Q: The target is 5-hydroxyisourate hydrolase from therian mammals: MSSRATPRLLTLQRHLESLQDSDMESGSSPLTTHVLDTTSGLPAVGLCLRLSQLMDLGQQWTELRKSSTDMDGRCPGLLKPGQLKPGTYKLSFDTGDYWKKRGQASFYPYVEVVFTISNDSQKFHVPLLLSPWSYTTYRGS

The starting design is a 74-residue minibinder: NEFVFVLGGVQVTFTPEEVGAGDPDLSDEEVIRIIMRKHIENGMSPEVAERFLASPIFRRHMLVVVAIVRAAAQ

Modelled complex:
Amino acid sequence: MSSRATPRLLTLQRHLESLQDSDMESGSSPLTTHVLDTTSGLPAVGLCLRLSQLMDLGQQWTELRKSSTDMDGRCPGLLKPGQLKPGTYKLSFDTGDYWKKRGQASFYPYVEVVFTISNDSQKFHVPLLLSPWSYTTYRGS
Amino acid sequence: NEFVFVLGGVQVTFTPEEVGAGDPDLSDEEVIRIIMRKHIENGMSPEVAERFLASPIFRRHMLVVVAIVRAAAQ
């Protein structure tokens, strides 16, 4: 007998399914993220984040964009077509502030995801599954 | 796809195949246990791992992770 998903897991599954639908139209954006709050099963709304690129021969992070997640847990316009170049990038998520506003203690004061792009003709999706004590990421195509 | 899962300062990396996500005969609980065993192998104490597994909030997080990992195994 296969397990049945809980109501909150079913809500999350619907959000995951919407990722597939939106990729077709927003596929022009070269770098996207999507943050899911796993304690609620809903997108993480109002999570501040920064995108930076490693510059100066590997010596310095240069901030490219500061944004926050919208009602769907996404950051539209994080980069526009043609703006992604080969290099090393990081997404810095102000997750401690996010949990603090919700009255929740958290283990990480912030989360950073560092990744390297070698082929600027591809699109990259860097999602974050977030809880107070854990996070998960993966490269979506 | 390669997944990076970080819990309590311990990082594991795995593919859906490595954790049995494509096997419909494995329960979600069994997949969760495989992932947590990888944490123990990477330095998490078994006692800490069991304390996380006893937490309902953590188990909800793991069910979300498993759902995504299984979707990637299709």

Where do they meet?

A: Everything said here about binding, structures and outcomes alike, comes from computational prediction rather than measurement. The binder's first strand pairs with a target strand around Tyr135 and Thr137, and the following loop reaches target Tyr108. The binder's third helix lies across target Thr38, Leu129 and Thr136. Each step mutates the baseline, the best binder so far.

Q: What happens with F52V and V65M?

A: Binder Phe52, in the second helix, grazes target Trp133, while Val65, in the third, rests on target Thr136. The pair scores above the start and becomes the baseline. Val52 makes no lasting target contact, Met65 still meets Thr136, and binder Gly8 gains a backbone hydrogen bond with Trp133. Removing the ring may let that region settle, though either mutation could be responsible.

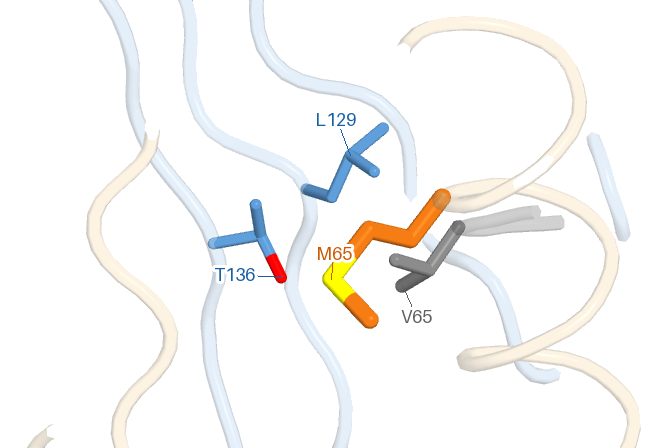
V65M beside target Leu129 and Thr136, with the old side chain gray, the new one orange and target residues blue. These views use one predicted model apiece and draw its polar contacts as dashes; the text goes by what most predictions agree on, which may be fewer bonds.

Q: How about E2I with H61L?

A: Binder Glu2, in the first strand, only brushes target Thr137, Tyr138 and Arg139. Binder His61, in the third helix, hydrogen-bonds to target Thr38, Ser131 and Thr136. This variant scores far below the baseline, with no reliable bound arrangement. Leucine cannot hydrogen-bond to those hydroxyls, which is probably the larger problem.

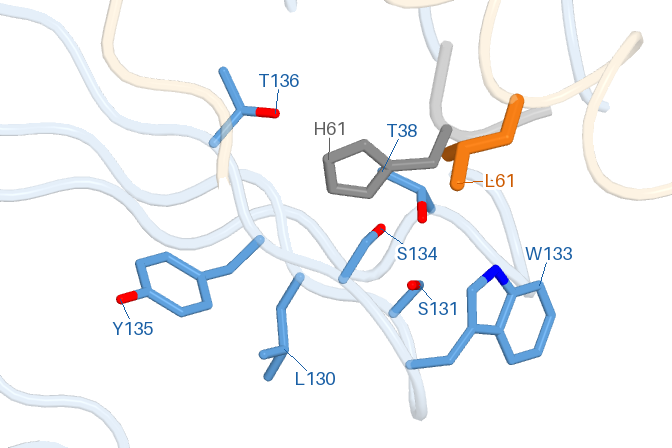
H61L among target residues including Thr38, Ser131 and Thr136.

Q: And R60S with H61I?

A: Binder Arg60, beside the hydrogen-bonding histidine, touches target Thr38 and bonds to the backbone of target Thr39. The score falls far below the baseline, and the binder's placement is uncertain. Isoleucine is nonpolar and serine probably too short, so both positions may lose their partners.

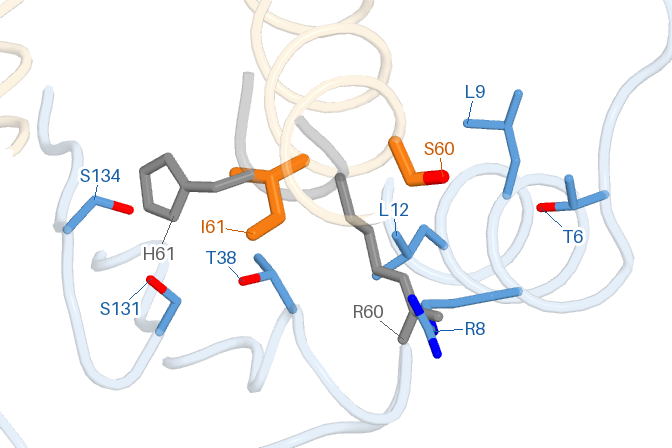
H61I and R60S near target Arg8, Thr38, Ser131 and Ser134.

Q: What does R60E do alone?

A: Besides bonding to target Thr39, binder Arg60 sits near another positive charge, target Arg8. Glutamate scores far below the baseline and yields no trustworthy complex. Charge pairing would suggest the opposite. Perhaps the bond to Thr39 matters more, since glutamate cannot donate a hydrogen bond to a backbone carbonyl.

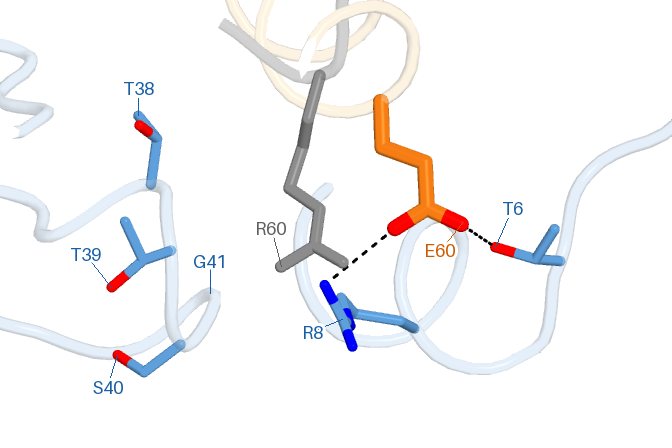
R60E near target Arg8, Thr38 and Thr39.

Q: What about H61F and A67L?

A: Binder His61 fits against target Leu129 and Tyr135 as well as its hydroxyl partners; Ala67, farther along the binder helix, skims target Leu16. Together the mutations score far below the baseline, leaving the binding mode unresolved. Phenylalanine keeps a ring but is larger and lacks histidine's nitrogens, so aromatic packing may not suffice. A67L's share is unknown.

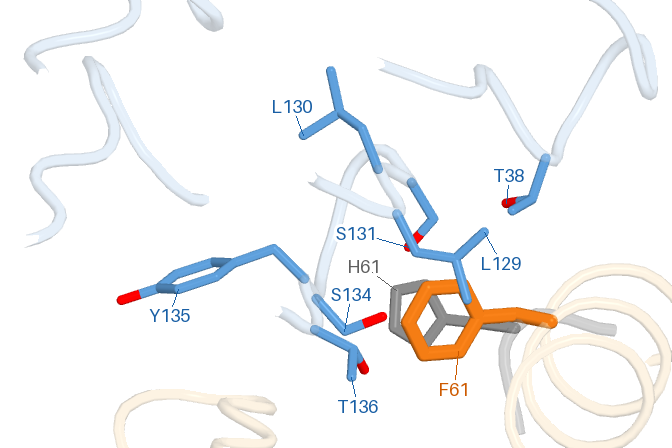
H61F among target Thr38, Leu129, Ser131, Tyr135 and Thr136.

Q: How do G8S and M65V fare?

A: Binder Gly8, in the loop, bonds through its backbone to target Tyr108 and Trp133, and binder Met65 lies on target Thr136. This step scores below the baseline. Ser8 and Val65 keep those contacts, although binder His61 loses its bond to target Ser131. The loop may prefer glycine's backbone freedom, but the mutations are not separated.

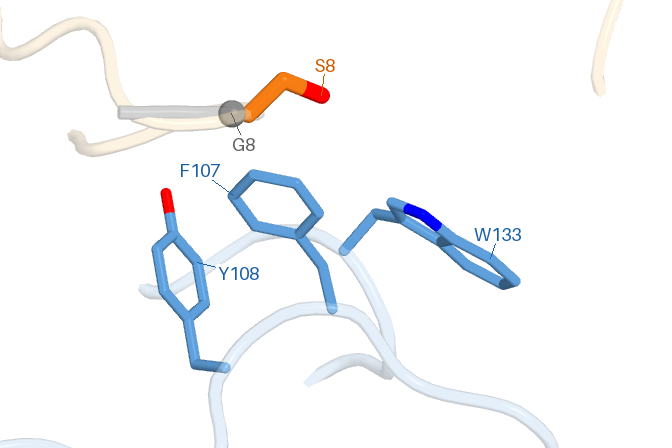
G8S beside target Phe107, Tyr108 and Trp133.

Q: What follows from F58D and V64P?

A: Both sit in the binder's third helix. Phe58 has no persistent target contact, whereas Val64 nestles against target Leu12, Leu16, Thr38 and Leu129. The result scores far below the baseline, with no dependable docking. Proline lacks the backbone hydrogen a helix needs and probably distorts this one, though aspartate may contribute.

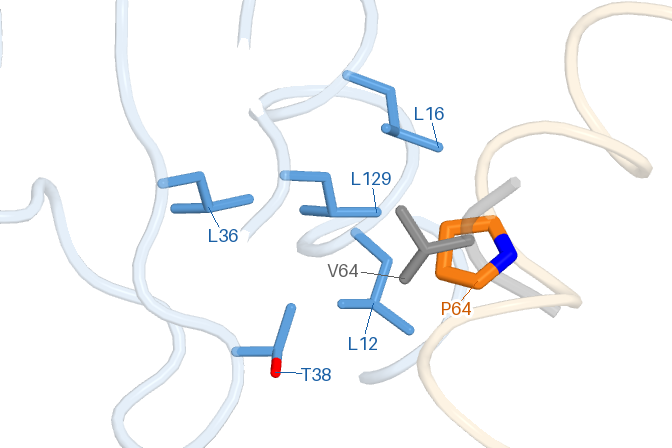
V64P near target Leu12, Leu16, Leu36, Thr38 and Leu129.

Q: And F5N?

A: Binder Phe5, in the first strand, leans on target Ser134. Asparagine scores far above the baseline and is carried forward. It hydrogen-bonds to target Ser134, Thr136 and the backbone of Tyr135, while binder Val6 regains a backbone bond to Ser134. A small amide appears to suit this hydroxyl-rich surface better than a hydrophobic ring.

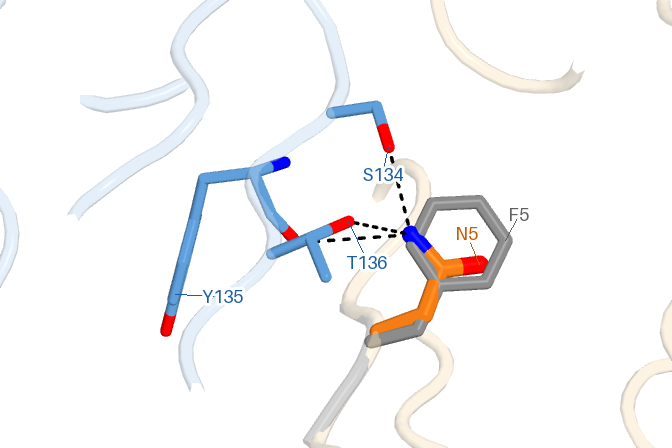
F5N beside target Ser134, Tyr135 and Thr136.

Q: What do E2L and R60Y give?

A: Binder Glu2 lies at the fringe, by target Thr137 through Arg139, while binder Arg60 touches target Arg8 and bonds to target Thr39. They give a score below the baseline. Leu2 stays peripheral, and Tyr60 lies against target Arg8 and Thr38 without the Thr39 bond. Losing that bond may outweigh relieving the charge repulsion.

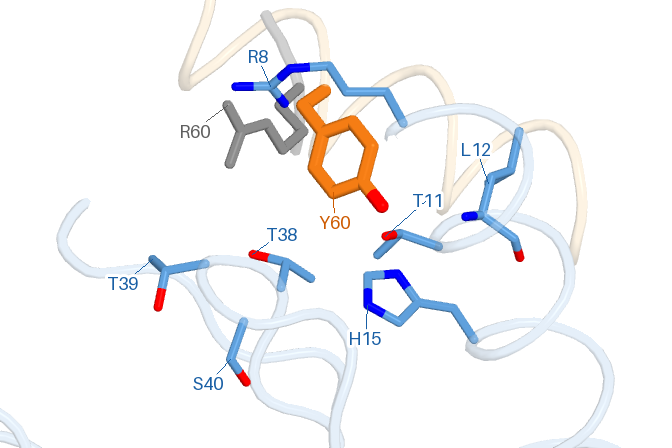
R60Y near target Arg8, Thr38 and Thr39.

Q: How about V6M with F58L?

A: Binder Val6, in the paired strand, sits against target Tyr108 and Tyr135, and binder Phe58 now touches target Trp133. The variant scores far below the baseline. Leu58 still reaches Trp133. Met6 keeps its backbone bonds but loses Tyr108, and binder Leu7 leaves target Ser134. Compact, strand-favoring valine plausibly fits the tyrosines better, although V6M is not isolated.

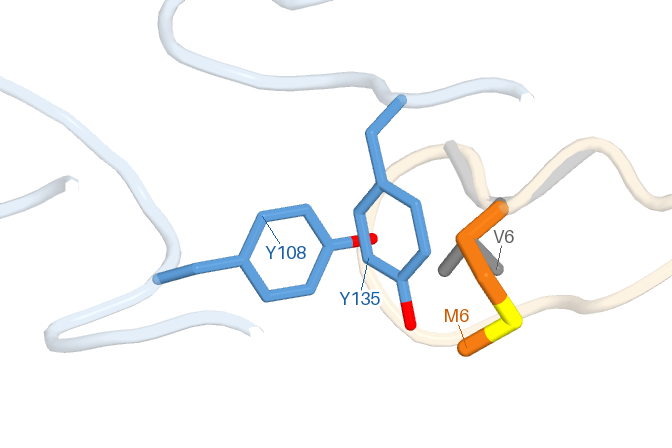
V6M beside target Tyr108 and Tyr135.

Q: What does V52F do?

A: Binder Val52 makes no sustained contact with the target. Restoring phenylalanine puts the score far below the baseline. The ring meets target Trp133, while binder Phe58 loses its contact there, suggesting crowding. This single mutation supports a role for F52V in the first step, and shows that a new contact need not help.

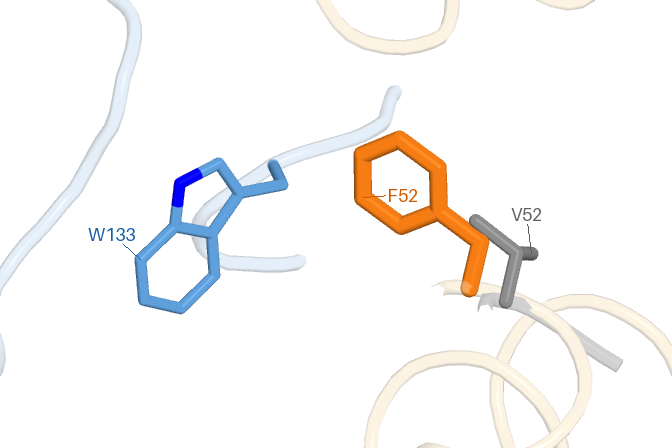
V52F beside target Trp133.

Q: And F58Y with A71G?

A: In the binder's third helix, Phe58 rests on target Trp133 and Ala71 just reaches target Gln20. This pair scores below the baseline. Tyr58 keeps the packing, bonds to Trp133's backbone and touches target Ser134, while binder His61 loses target Leu130. Glycine may weaken the helix, or tyrosine may shift it; the contacts do not decide.

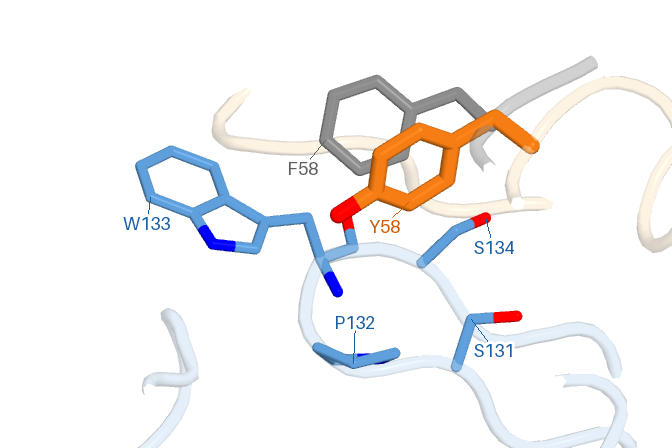
F58Y near target Ser131, Pro132, Trp133 and Ser134.

Q: What about H61L by itself?

A: Binder His61 bonds to target Thr38, Ser131 and Thr136, surrounded by target Leu129, Leu130, Ser134 and Tyr135. Leucine scores far below the baseline, and the binder cannot be placed with confidence. Here the loss belongs to this position alone. As with isoleucine and phenylalanine, a nonpolar side chain probably leaves the pocket's hydroxyls unsatisfied.

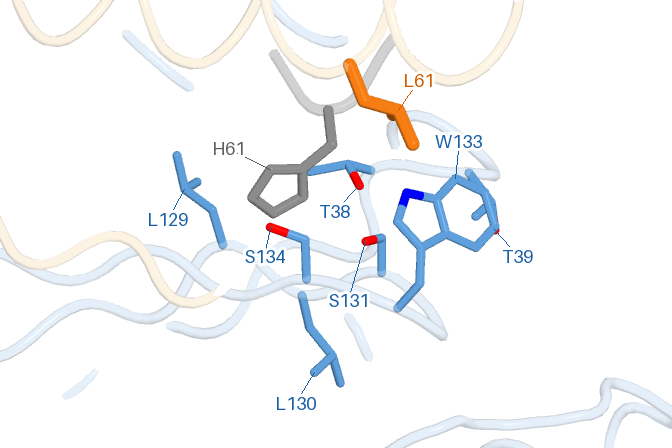
H61L among target Thr38, Leu129, Ser131 and Ser134.

Q: How do L7V and M65V turn out?

A: Binder Leu7, ending the first strand, contacts target Ser134, and binder Met65 contacts target Thr136. The combination scores above the baseline and replaces it. Val7 has only glancing contacts, and Val65 stays on Thr136. Binder Ile57 gains target Pro132 and binder Arg60 settles against target Thr39, while binder Asn5 loses its bond to target Tyr135. Valine's strand preference may help at position 7, but neither mutation earns sole credit.

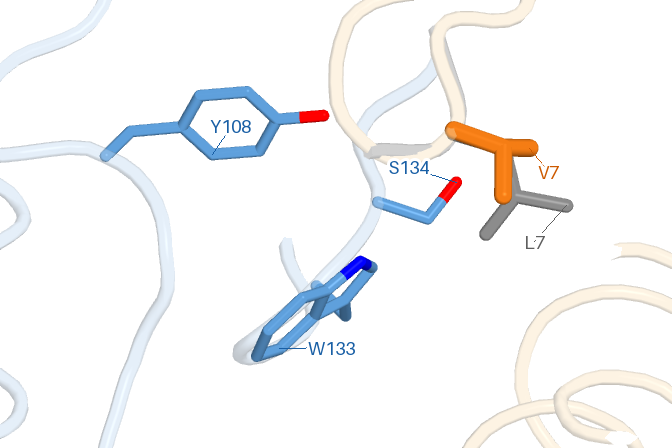
L7V near target Tyr108, Trp133 and Ser134.

Q: What happens with F3Y and V65L?

A: Binder Phe3, in the first strand, lies against target Tyr138, and binder Val65 against target Thr136. The score lands far below the baseline. Both contacts survive; Leu65 also reaches target Leu129, and binder Ile57 loses target Pro132. Leucine's forked end may displace the helix in a way that shorter valine and flexible methionine avoid.

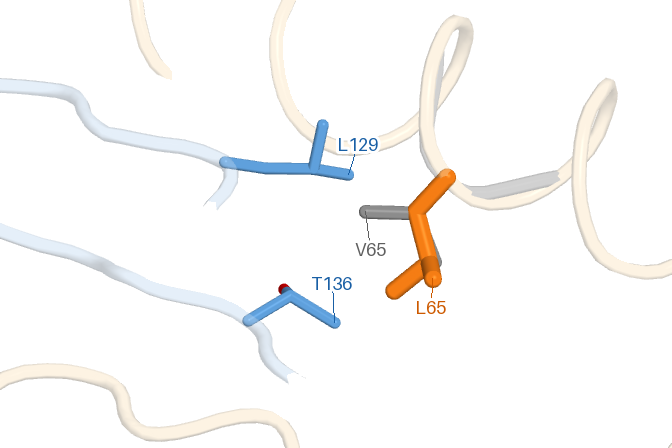
V65L near target Leu129 and Thr136, with the old binder laid onto the new pose.

Q: And F3Y with F58A?

A: Binder Phe3 again starts on target Tyr138, while binder Phe58 now contacts target Ser134. This scores about level with the baseline, which stays. Tyr3 keeps its partner, and Ala58 makes no regular target contact. The ring at 58 seems dispensable, and V65L becomes the likelier cause of the previous drop.

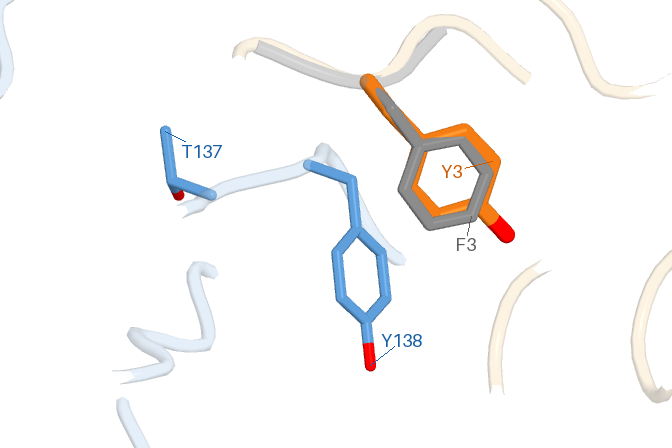
F3Y near target Thr137 and Tyr138, with the old binder laid onto the new pose.

Q: What does V48E do?

A: Binder Val48, in the second helix, has no stable target contact. The score is essentially unchanged, so valine remains. Glutamate does not engage the target either, which probably explains the tolerance.

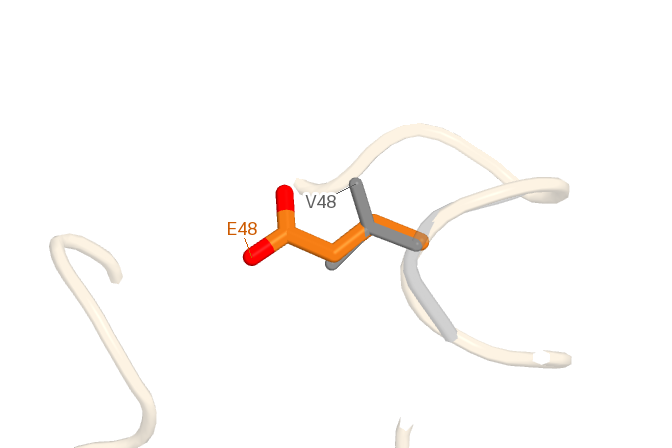
V48E, with the old binder laid onto the new pose and no target residue close enough to draw.

Q: How about V7I and F58S?

A: Binder Val7 lightly brushes target Tyr108, Trp133 and Ser134, and binder Phe58 rests on that serine. The variant scores on a par with the baseline and is not kept. Ile7 remains marginal, and Ser58 has no consistent target partner. Isoleucine shares valine's strand preference, and position 58 again appears to accept a small residue.

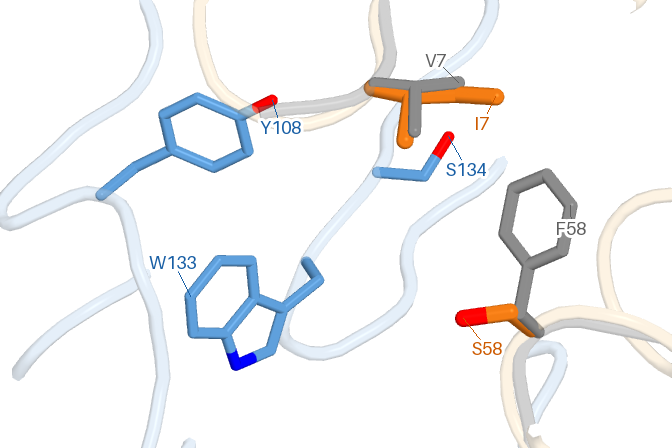
V7I and F58S near target Tyr108, Trp133 and Ser134, with the old binder laid onto the new pose.

Q: And V65Y with I68V?

A: In the binder's third helix, Val65 meets target Thr136, and Ile68 meets target Leu129 and Tyr138. These mutations score far below the baseline, and no convincing complex emerges. Tyrosine may be too bulky at 65, while valine may shorten the hydrophobic reach at 68.

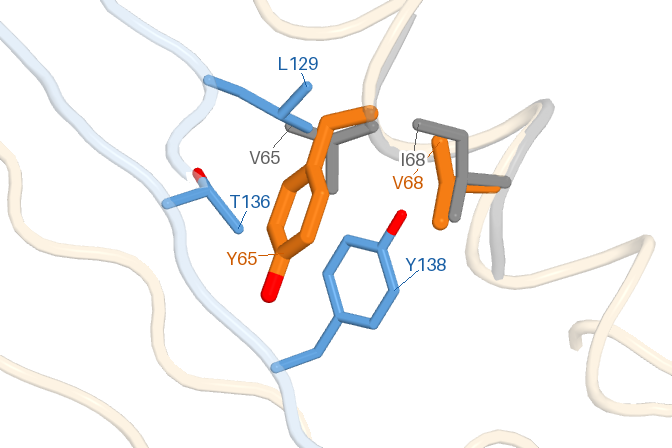
I68V and V65Y near target Leu129, Thr136 and Tyr138, with the variant laid onto the earlier design's pose.

Q: Which design ranks highest overall?

A: The one carrying F5N, L7V and F52V, with position 65 back at valine: NEFVNVVGGVQVTFTPEEVGAGDPDLSDEEVIRIIMRKHIENGMSPEVAERVLASPIFRRHMLVVVAIVRAAAQ

It scores far above the start, and its interface is confidently predicted.

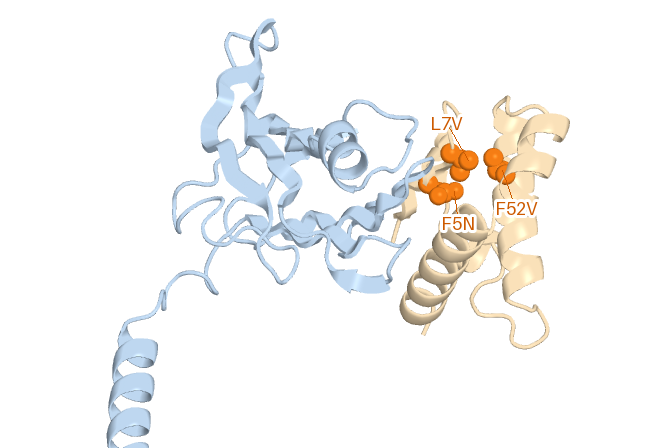
The final complex, with the target pale blue, the binder pale orange and side chains that differ from the start as orange spheres.

Q: What does this target want from a binder?

A: The predictions favor a paired strand beside a closely fitted helix. In the binder's strand, Val4 and Val6 make backbone bonds to target Thr137 and Tyr135, an aromatic residue at 3 meets target Tyr138, and polar Asn5 bonds to target Thr136. Valine or isoleucine suits position 7, followed by glycine.

In the binder's helix, they favor His61 among the target's hydroxyls, Arg60 reaching the backbone of target Thr39, compact Val65, and hydrophobic Val64 and Ile68 against target Leu129. Binder positions 48 and 58 allow some variation.

They disfavor nonpolar replacements for binder His61, glutamate at 60, and phenylalanine at 5 or 52. Paired mutations also argue, less firmly, against methionine at 6, proline at 64, and leucine or tyrosine at 65.